# A helical minibinder against an aphid odorant-binding protein

The starting design is a 91-residue minibinder that lays two helices against its target, an odorant-binding protein from aphids (Aphididae).

Target sequence: MALLIRPKTDGNDAIEEMKNTLYNICSTKYRITEVSKLKNNVKKSIISDDPTFKCFLKCCFDEMSLIDEDGIIDGDSMIQMTSDDDKLIAEQVIPNCIKTVKQDSCEAAFDFVSCVIKLNPSTAALLPL

Starting design: IRRRRRISRRRRRRRRRIIRILRHAIRIILIMLRRVRIQIRRVRRRFGRRGRRNSRRYRRIMRRLRRKLRLRIRLLRRAIIRLRIERRALA

Co-folded model of the target and the binder:
Amino acid sequence: MALLIRPKTDGNDAIEEMKNTLYNICSTKYRITEVSKLKNNVKKSIISDDPTFKCFLKCCFDEMSLIDEDGIIDGDSMIQMTSDDDKLIAEQVIPNCIKTVKQDSCEAAFDFVSCVIKLNPSTAALLPL
Amino acid sequence: IRRRRRISRRRRRRRRRIIRILRHAIRIILIMLRRVRIQIRRVRRRFGRRGRRNSRRYRRIMRRLRRKLRLRIRLLRRAIIRLRIERRALA
Repeated sequence: MALLIRPKTDGNDAIEEMKNTLYNICSTKYRITEVSKLKNNVKKSIISDDPTFKCFLKCCFDEMSLIDEDGIIDGDSMIQMTSDDDKLIAEQVIPNCIKTVKQDSCEAAFDFVSCVIKLNPSTAALLPL
Repeated sequence: IRRRRRISRRRRRRRRRIIRILRHAIRIILIMLRRVRIQIRRVRRRFGRRGRRNSRRYRRIMRRLRRKLRLRIRLLRRAIIRLRIERRALA
């Protein structure tokens, strides 16, 4: 059985490899085929409320161990993962979007992403997408 | 000499950027490792209190968590090796 692989031209690094692995797990599971369009929409503060997309968001958080079964998101870990340049913004935005009440994890992921983008659209880069 | 210095300085700047990216990746992976290890301990404790560490549900959950653990260890090892190579080349 032959696998057709397009080699990456330059500089695979650990972050890009990790992102590709995690993203492929979730995008394949939920049949997300238009990644560039989705990322562009998020930058414009346009996120789908489609139930399948909500669970795709939850999958991204779960693959980084940032959300539990009760929908509780680990904001402290998200801040620790943030680059030094963005840490001040992350510390200002992320805690304001953390909830302590149990809820459906797909809804929790959607609510968190919506909250972060609403407070500061430039923080979309802090999300595990 | 000056052309060689410009090429050498540009190459070192690129290498320093790569090192910063690798250190950031390692920090992310270490956090992910800590989190999955905590998850494993929580699941073991929860199912141990009920004597259910041999159930199908426990085995399914642990298989998923161990897959995450193995992947994260592999990513970390690769990042550390790359970092060592880049630091040695910069020195």

On binder helix 1, Ile21, Ile28, Ile31 and Met32 cover a nonpolar target patch formed by Ile15, Met18, Met64 and Met81. Around it, basic side chains from both helices pair with the target's Glu17, Asp62, Glu63, Asp74 and Asp84.

All structures and outcomes here are computed, and none has been checked by experiment. Each design mutates the reference, meaning the best binder so far.

## 1. L75Y

The L75Y variant is predicted to bind much less strongly than the reference. Leu75, on helix 2, rests against target Met18. Tyrosine keeps that contact and hydrogen-bonds to target Thr21, but binder Ile28 loses Met18, suggesting that the ring disturbs nearby packing.

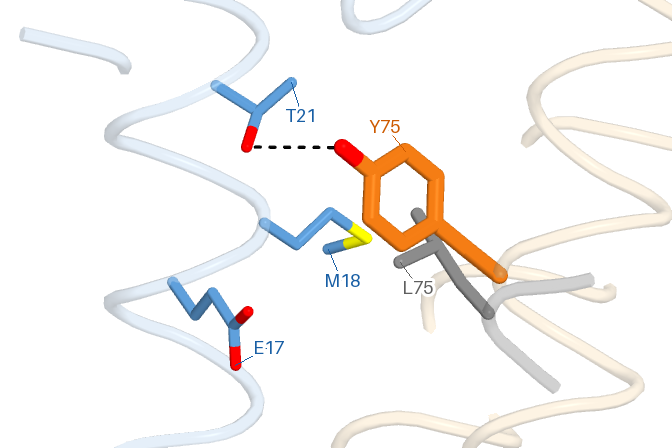
L75Y beside target Glu17, Met18 and Thr21, with the old side chain gray, the new one orange and target residues blue. Dashes in these pictures mark polar contacts in a single prediction; the description keeps to bonds found in a majority of the models.

## 2. M32L/R72W

If M32L/R72W is tested, it is expected to come out behind the reference. Leu32 keeps target Met64 and adds Met81. Trp72 reaches target Met18 but gives up arginine's hydrogen bonds to Ser65 and the Glu63 backbone. Either mutation could be responsible.

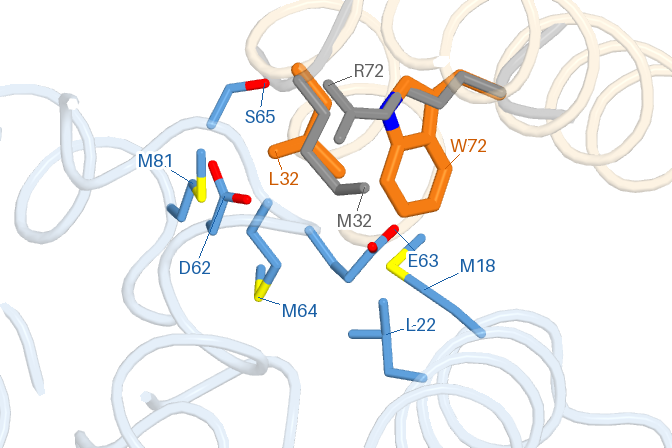
M32L/R72W with target Met18, Glu63, Met64, Ser65 and Met81.

## 3. I18A/H24L

I18A/H24L strengthens predicted binding and becomes the reference. Position 18 has no lasting target contact before or after. Leu24 sits against target Ile15 and Ser83 as histidine does, without the hydrogen bond to the Met81 backbone. A nonpolar side chain may suit this edge of the patch, though the two mutations are not separated.

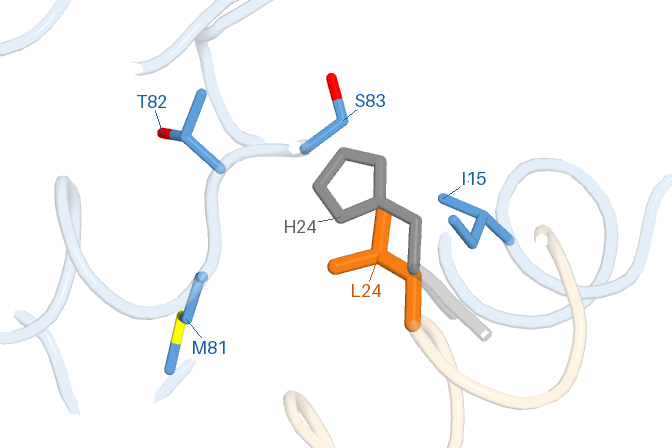
H24L with target Ile15, Met81, Thr82 and Ser83.

## 4. L24I/A25G/L75I

The L24I/A25G/L75I variant seems, in the prediction, to bind far less strongly than the reference, and it has no reliable placement. In the reference, Leu24 meets target Ile15 and Ser83, Ala25 grazes Ala14 and Ile15, and Leu75 grazes Met18 and Leu22. Glycine and β-branched isoleucine favor helices less than the residues they replace, which may contribute.

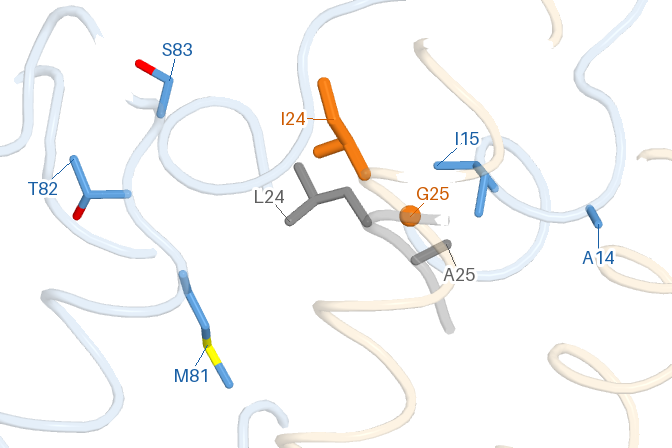
L24I/A25G with target Ala14, Ile15, Met81 and Ser83.

## 5. L71F/R78Q

On testing, L71F/R78Q is expected to finish level with the reference, which stays. Phe71, like leucine, only brushes target Thr21 and Leu22. Gln78 drops the salt bridge to target Glu17, so that bridge looks dispensable here, although new hydrogen bonds from binder Gln39 and Arg72 to target Ser65 may compensate.

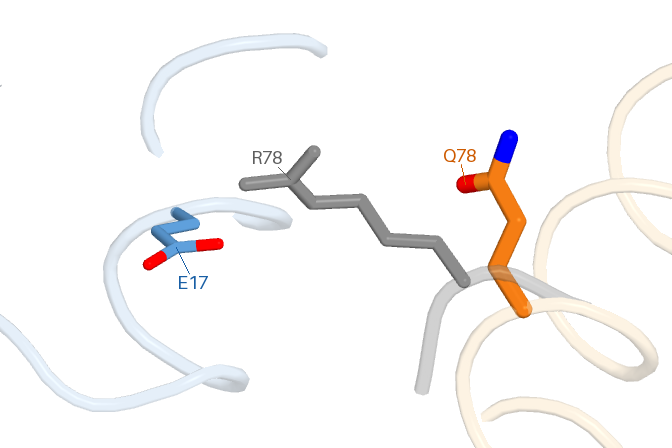
R78Q with target Glu17.

## 6. R17V/L24Y/I28T

R17V/L24Y/I28T weakens modelled binding. Position 17 stays out of steady contact. Tyr24 adds hydrogen bonds to the target backbone at Met81 and Ser83, and Thr28 still touches Met18 and Met81. Putting threonine's hydroxyl between these methionines may cost more than the new bonds return.

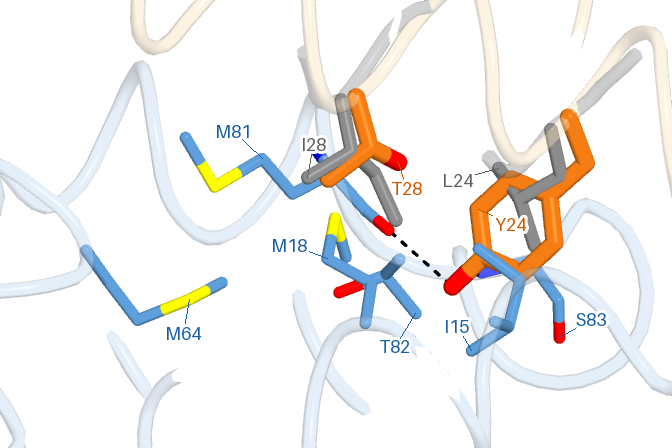
L24Y/I28T with target Ile15, Met18, Met81 and Ser83.

## 7. K68V/R78H

The K68V/R78H variant appears far weaker than the reference in predicted binding. Lys68 holds target Asp62 by a salt bridge and a backbone hydrogen bond, whereas valine merely skims Glu63. His78 loses target Glu17. Since design 5 tolerates losing that bridge, K68V is the likelier cause.

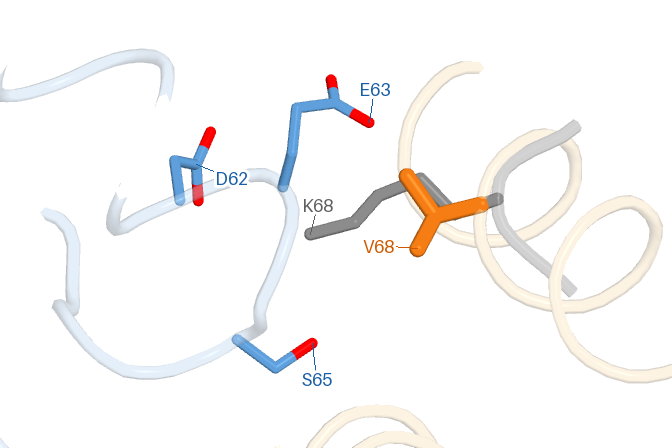
K68V with target Asp62, Glu63 and Ser65.

## 8. R17T/V36A

Put to the test, R17T/V36A is predicted to match the reference, and it is not carried forward. Neither residue at position 17 holds the target steadily, and both valine and alanine at 36 just brush target Ser65. These helix 1 sites seem peripheral.

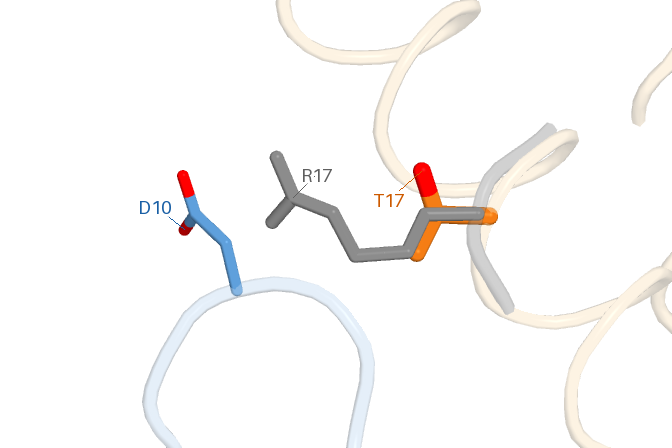
R17T with target Asp10.

## 9. K68I

K68I sharply weakens predicted binding, leaving the binder's position uncertain. Isoleucine can supply neither the charge nor the hydrogen bond that lysine offers target Asp62. This single mutation supports the reading of design 7.

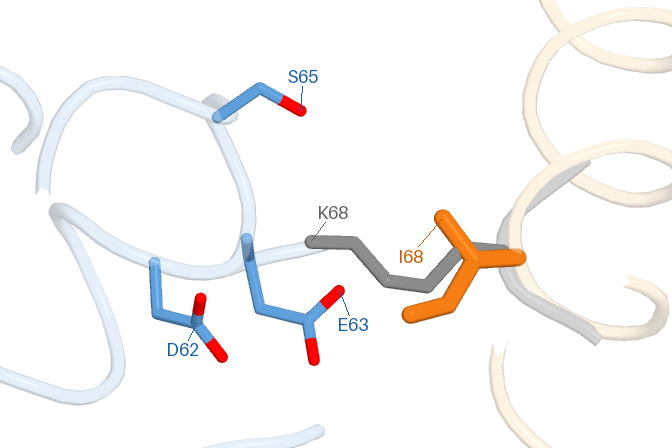
K68I overlaid on the reference pose, with target Asp62, Glu63 and Ser65.

## 10. M32K

It seems from the modelling that M32K binds much less strongly than the reference, with no dependable pose. Met32 nestles against target Leu22 and Met64. Lysine is similarly long and flexible, but would probably bury a charge among these nonpolar residues.

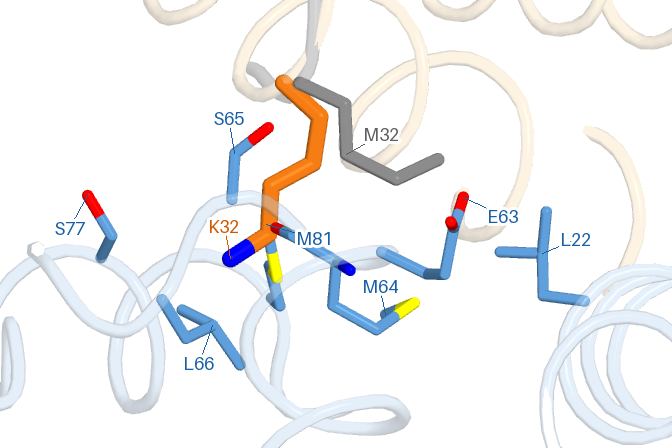
M32K overlaid on the reference pose, with target Leu22, Met64 and Met81.

## 11. I28L

If tested, I28L is predicted to fall far behind the reference, and no trustworthy complex emerges. Ile28 lies against target Met18 and Met81. Leucine has the same size and greasiness but branches farther from the backbone, so shape appears to matter here.

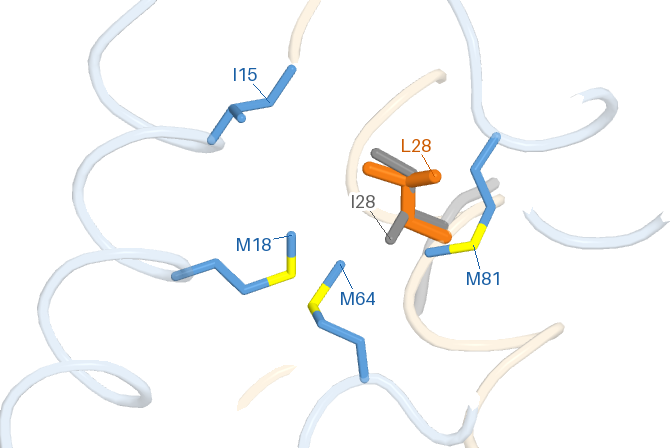
I28L with target Ile15, Met18, Met64 and Met81.

## 12. M32L

M32L greatly weakens computed binding, and the binder cannot be placed with confidence. Branched leucine may fit target Leu22 and Met64 less well than flexible methionine. It does dock in design 2, also a predicted loss, so the severity seems to depend on the surrounding sequence.

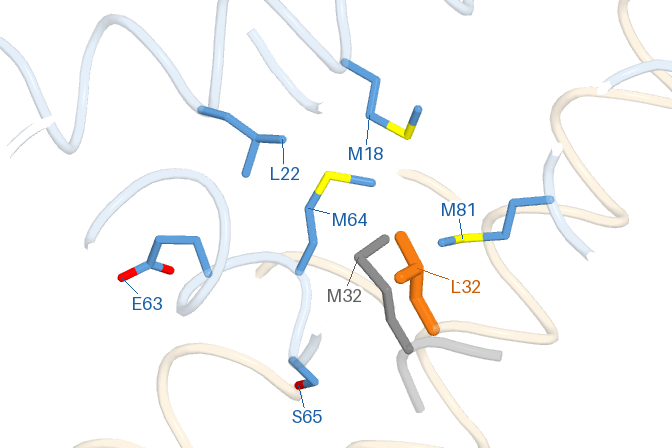
M32L with target Met18, Leu22, Met64 and Met81.

## 13. I28M/L71F/R72M

The I28M/L71F/R72M variant looks much weaker than the reference in modelled binding. Met28 adds target Ile15 to its two methionine neighbors, and Phe71 leans on Thr21. Met72 trades arginine's salt bridge and backbone hydrogen bond with target Glu63 for contact with Met64. L71F is tolerated in design 5, which points toward positions 28 and 72.

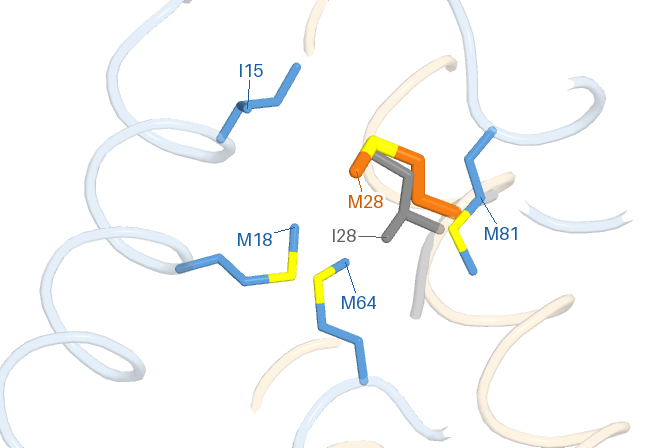
I28M with target Ile15, Met18, Met64 and Met81.

## 14. A25R

A test of A25R is expected to put it far behind the reference. Alanine lightly touches target Ala14 and Ile15. Arginine contacts Ala14 and Met18 and hydrogen-bonds to the Ala14 backbone, while binder Leu22 and Arg82 lose Ala14. A long, charged side chain probably crowds this nonpolar spot.

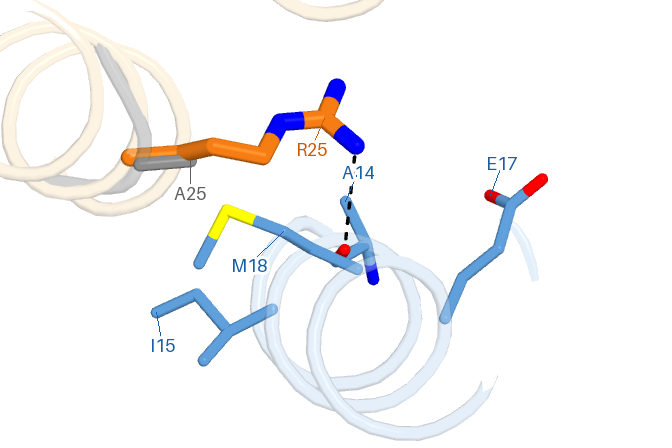
A25R with target Ala14, Ile15, Glu17 and Met18.

## 15. I31V/R46P/K68Y

I31V/R46P/K68Y severely weakens predicted binding and leaves the pose unresolved. It shortens the side chain facing target Gln80 and Met81, puts helix-breaking proline where arginine grazes Glu69, and removes the lysine that holds Asp62. The last change could suffice, judging by design 9.

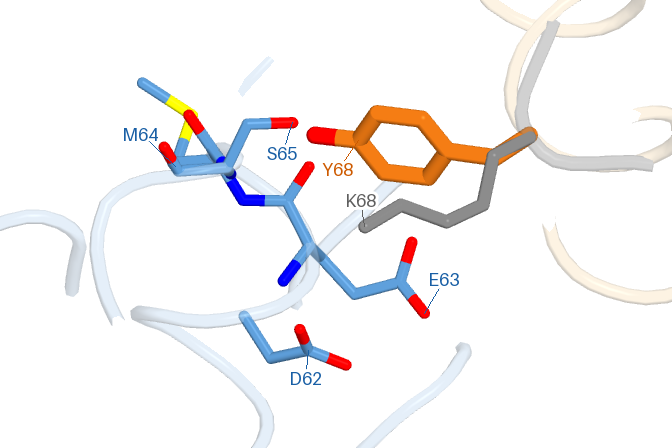
K68Y overlaid on the reference pose, with target Asp62, Glu63, Met64 and Ser65.

## 16. R27H/I28V

The R27H/I28V variant is modelled as binding less strongly than the reference. His27 keeps the hydrogen bond to the target's Gln80 backbone, but loses both the Asp84 salt bridge and the close like charge of Lys87. Val28 still meets target Met18 and Met81, with one carbon fewer. The lost bridge or looser packing could explain the drop.

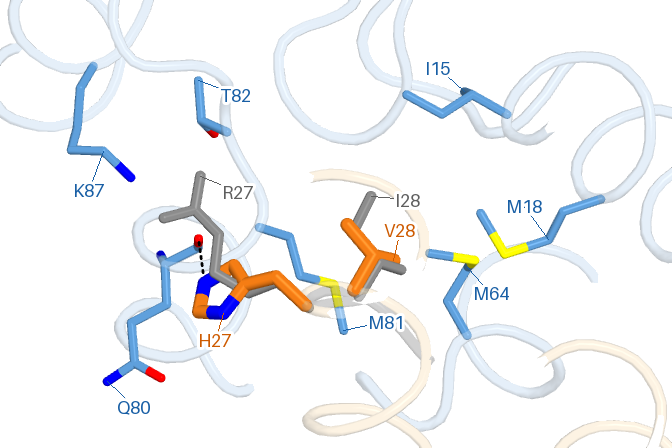
R27H/I28V with target Met18, Gln80, Met81 and Lys87.

## 17. E86N

If E86N is tested, it is predicted to come out ahead, and it becomes the reference. Glu86, on helix 2, has no steady target contact. Asparagine rests against Asp10 in a target loop and hydrogen-bonds to its backbone, while binder Arg14 gains a salt bridge to Asp10. Removing a negative charge plausibly lets this acidic loop approach.

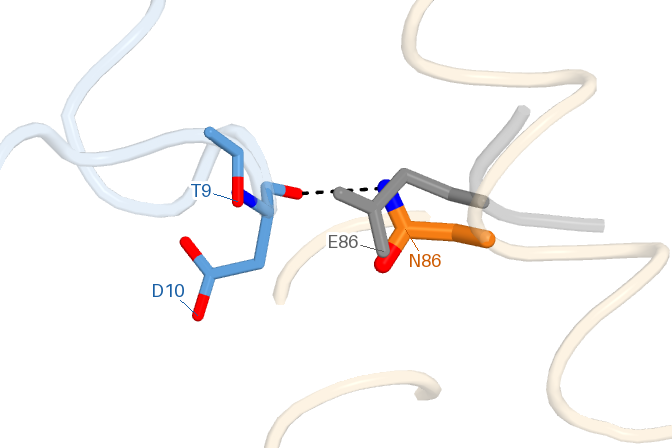
E86N with target Thr9 and Asp10.

## 18. I21N/A25V/R66G

I21N/A25V/R66G strengthens predicted binding and is kept. Ile21 simply touches target Asn12, whereas asparagine hydrogen-bonds to its backbone and contacts Ile15. Val25 turns alanine's glancing contact into packing against target Ala14 and Ile15. Position 66 has no steady contact either way. The first two changes offer plausible explanations, but none is isolated.

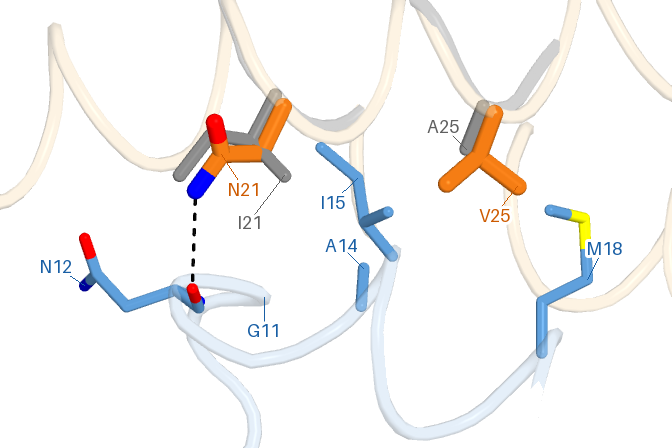
I21N/A25V with target Asn12, Ala14 and Ile15.

## The final design and what the target favors

Design 18 is the best overall, carrying I18A/I21N/H24L/A25V/R66G/E86N. Its interface is confidently modelled, and its predicted binding is far stronger than the starting design's.

Final sequence: IRRRRRISRRRRRRRRRAIRNLRLVIRIILIMLRRVRIQIRRVRRRFGRRGRRNSRRYRRIMRRLGRKLRLRIRLLRRAIIRLRINRRALA

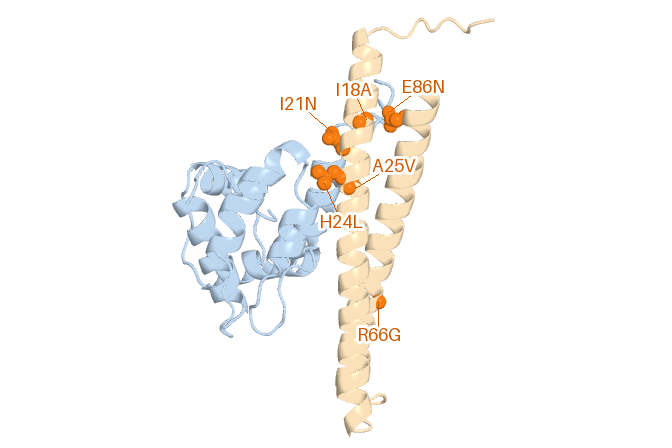
The whole final complex, with the target pale blue, the binder pale orange and side chains that differ from the start as orange spheres.

The predictions favor a closely fitted nonpolar core on binder helix 1: Ile28 against target Met18 and Met81, and Met32 against target Leu22 and Met64. Binder Leu24, Val25 and Ile31 extend this surface, though they are varied only in combination with other mutations.

Around the core, they favor positive charges facing target acids. The clearest is Lys68 at Asp62, with less direct support for Arg72 at Glu63 and Arg27 at Asp84. Toward the target loop spanning Asp10 to Asn12, they favor neutral side chains that hydrogen-bond to backbone, namely Asn86 and probably Asn21.

They argue against long charged residues at binder positions 25 and 32, leucine at 28 or 32, tyrosine at 75, glutamate at 86 and a nonpolar replacement for Lys68. Extra contacts alone do not ensure better predicted binding when they disturb the core or displace a charge pair.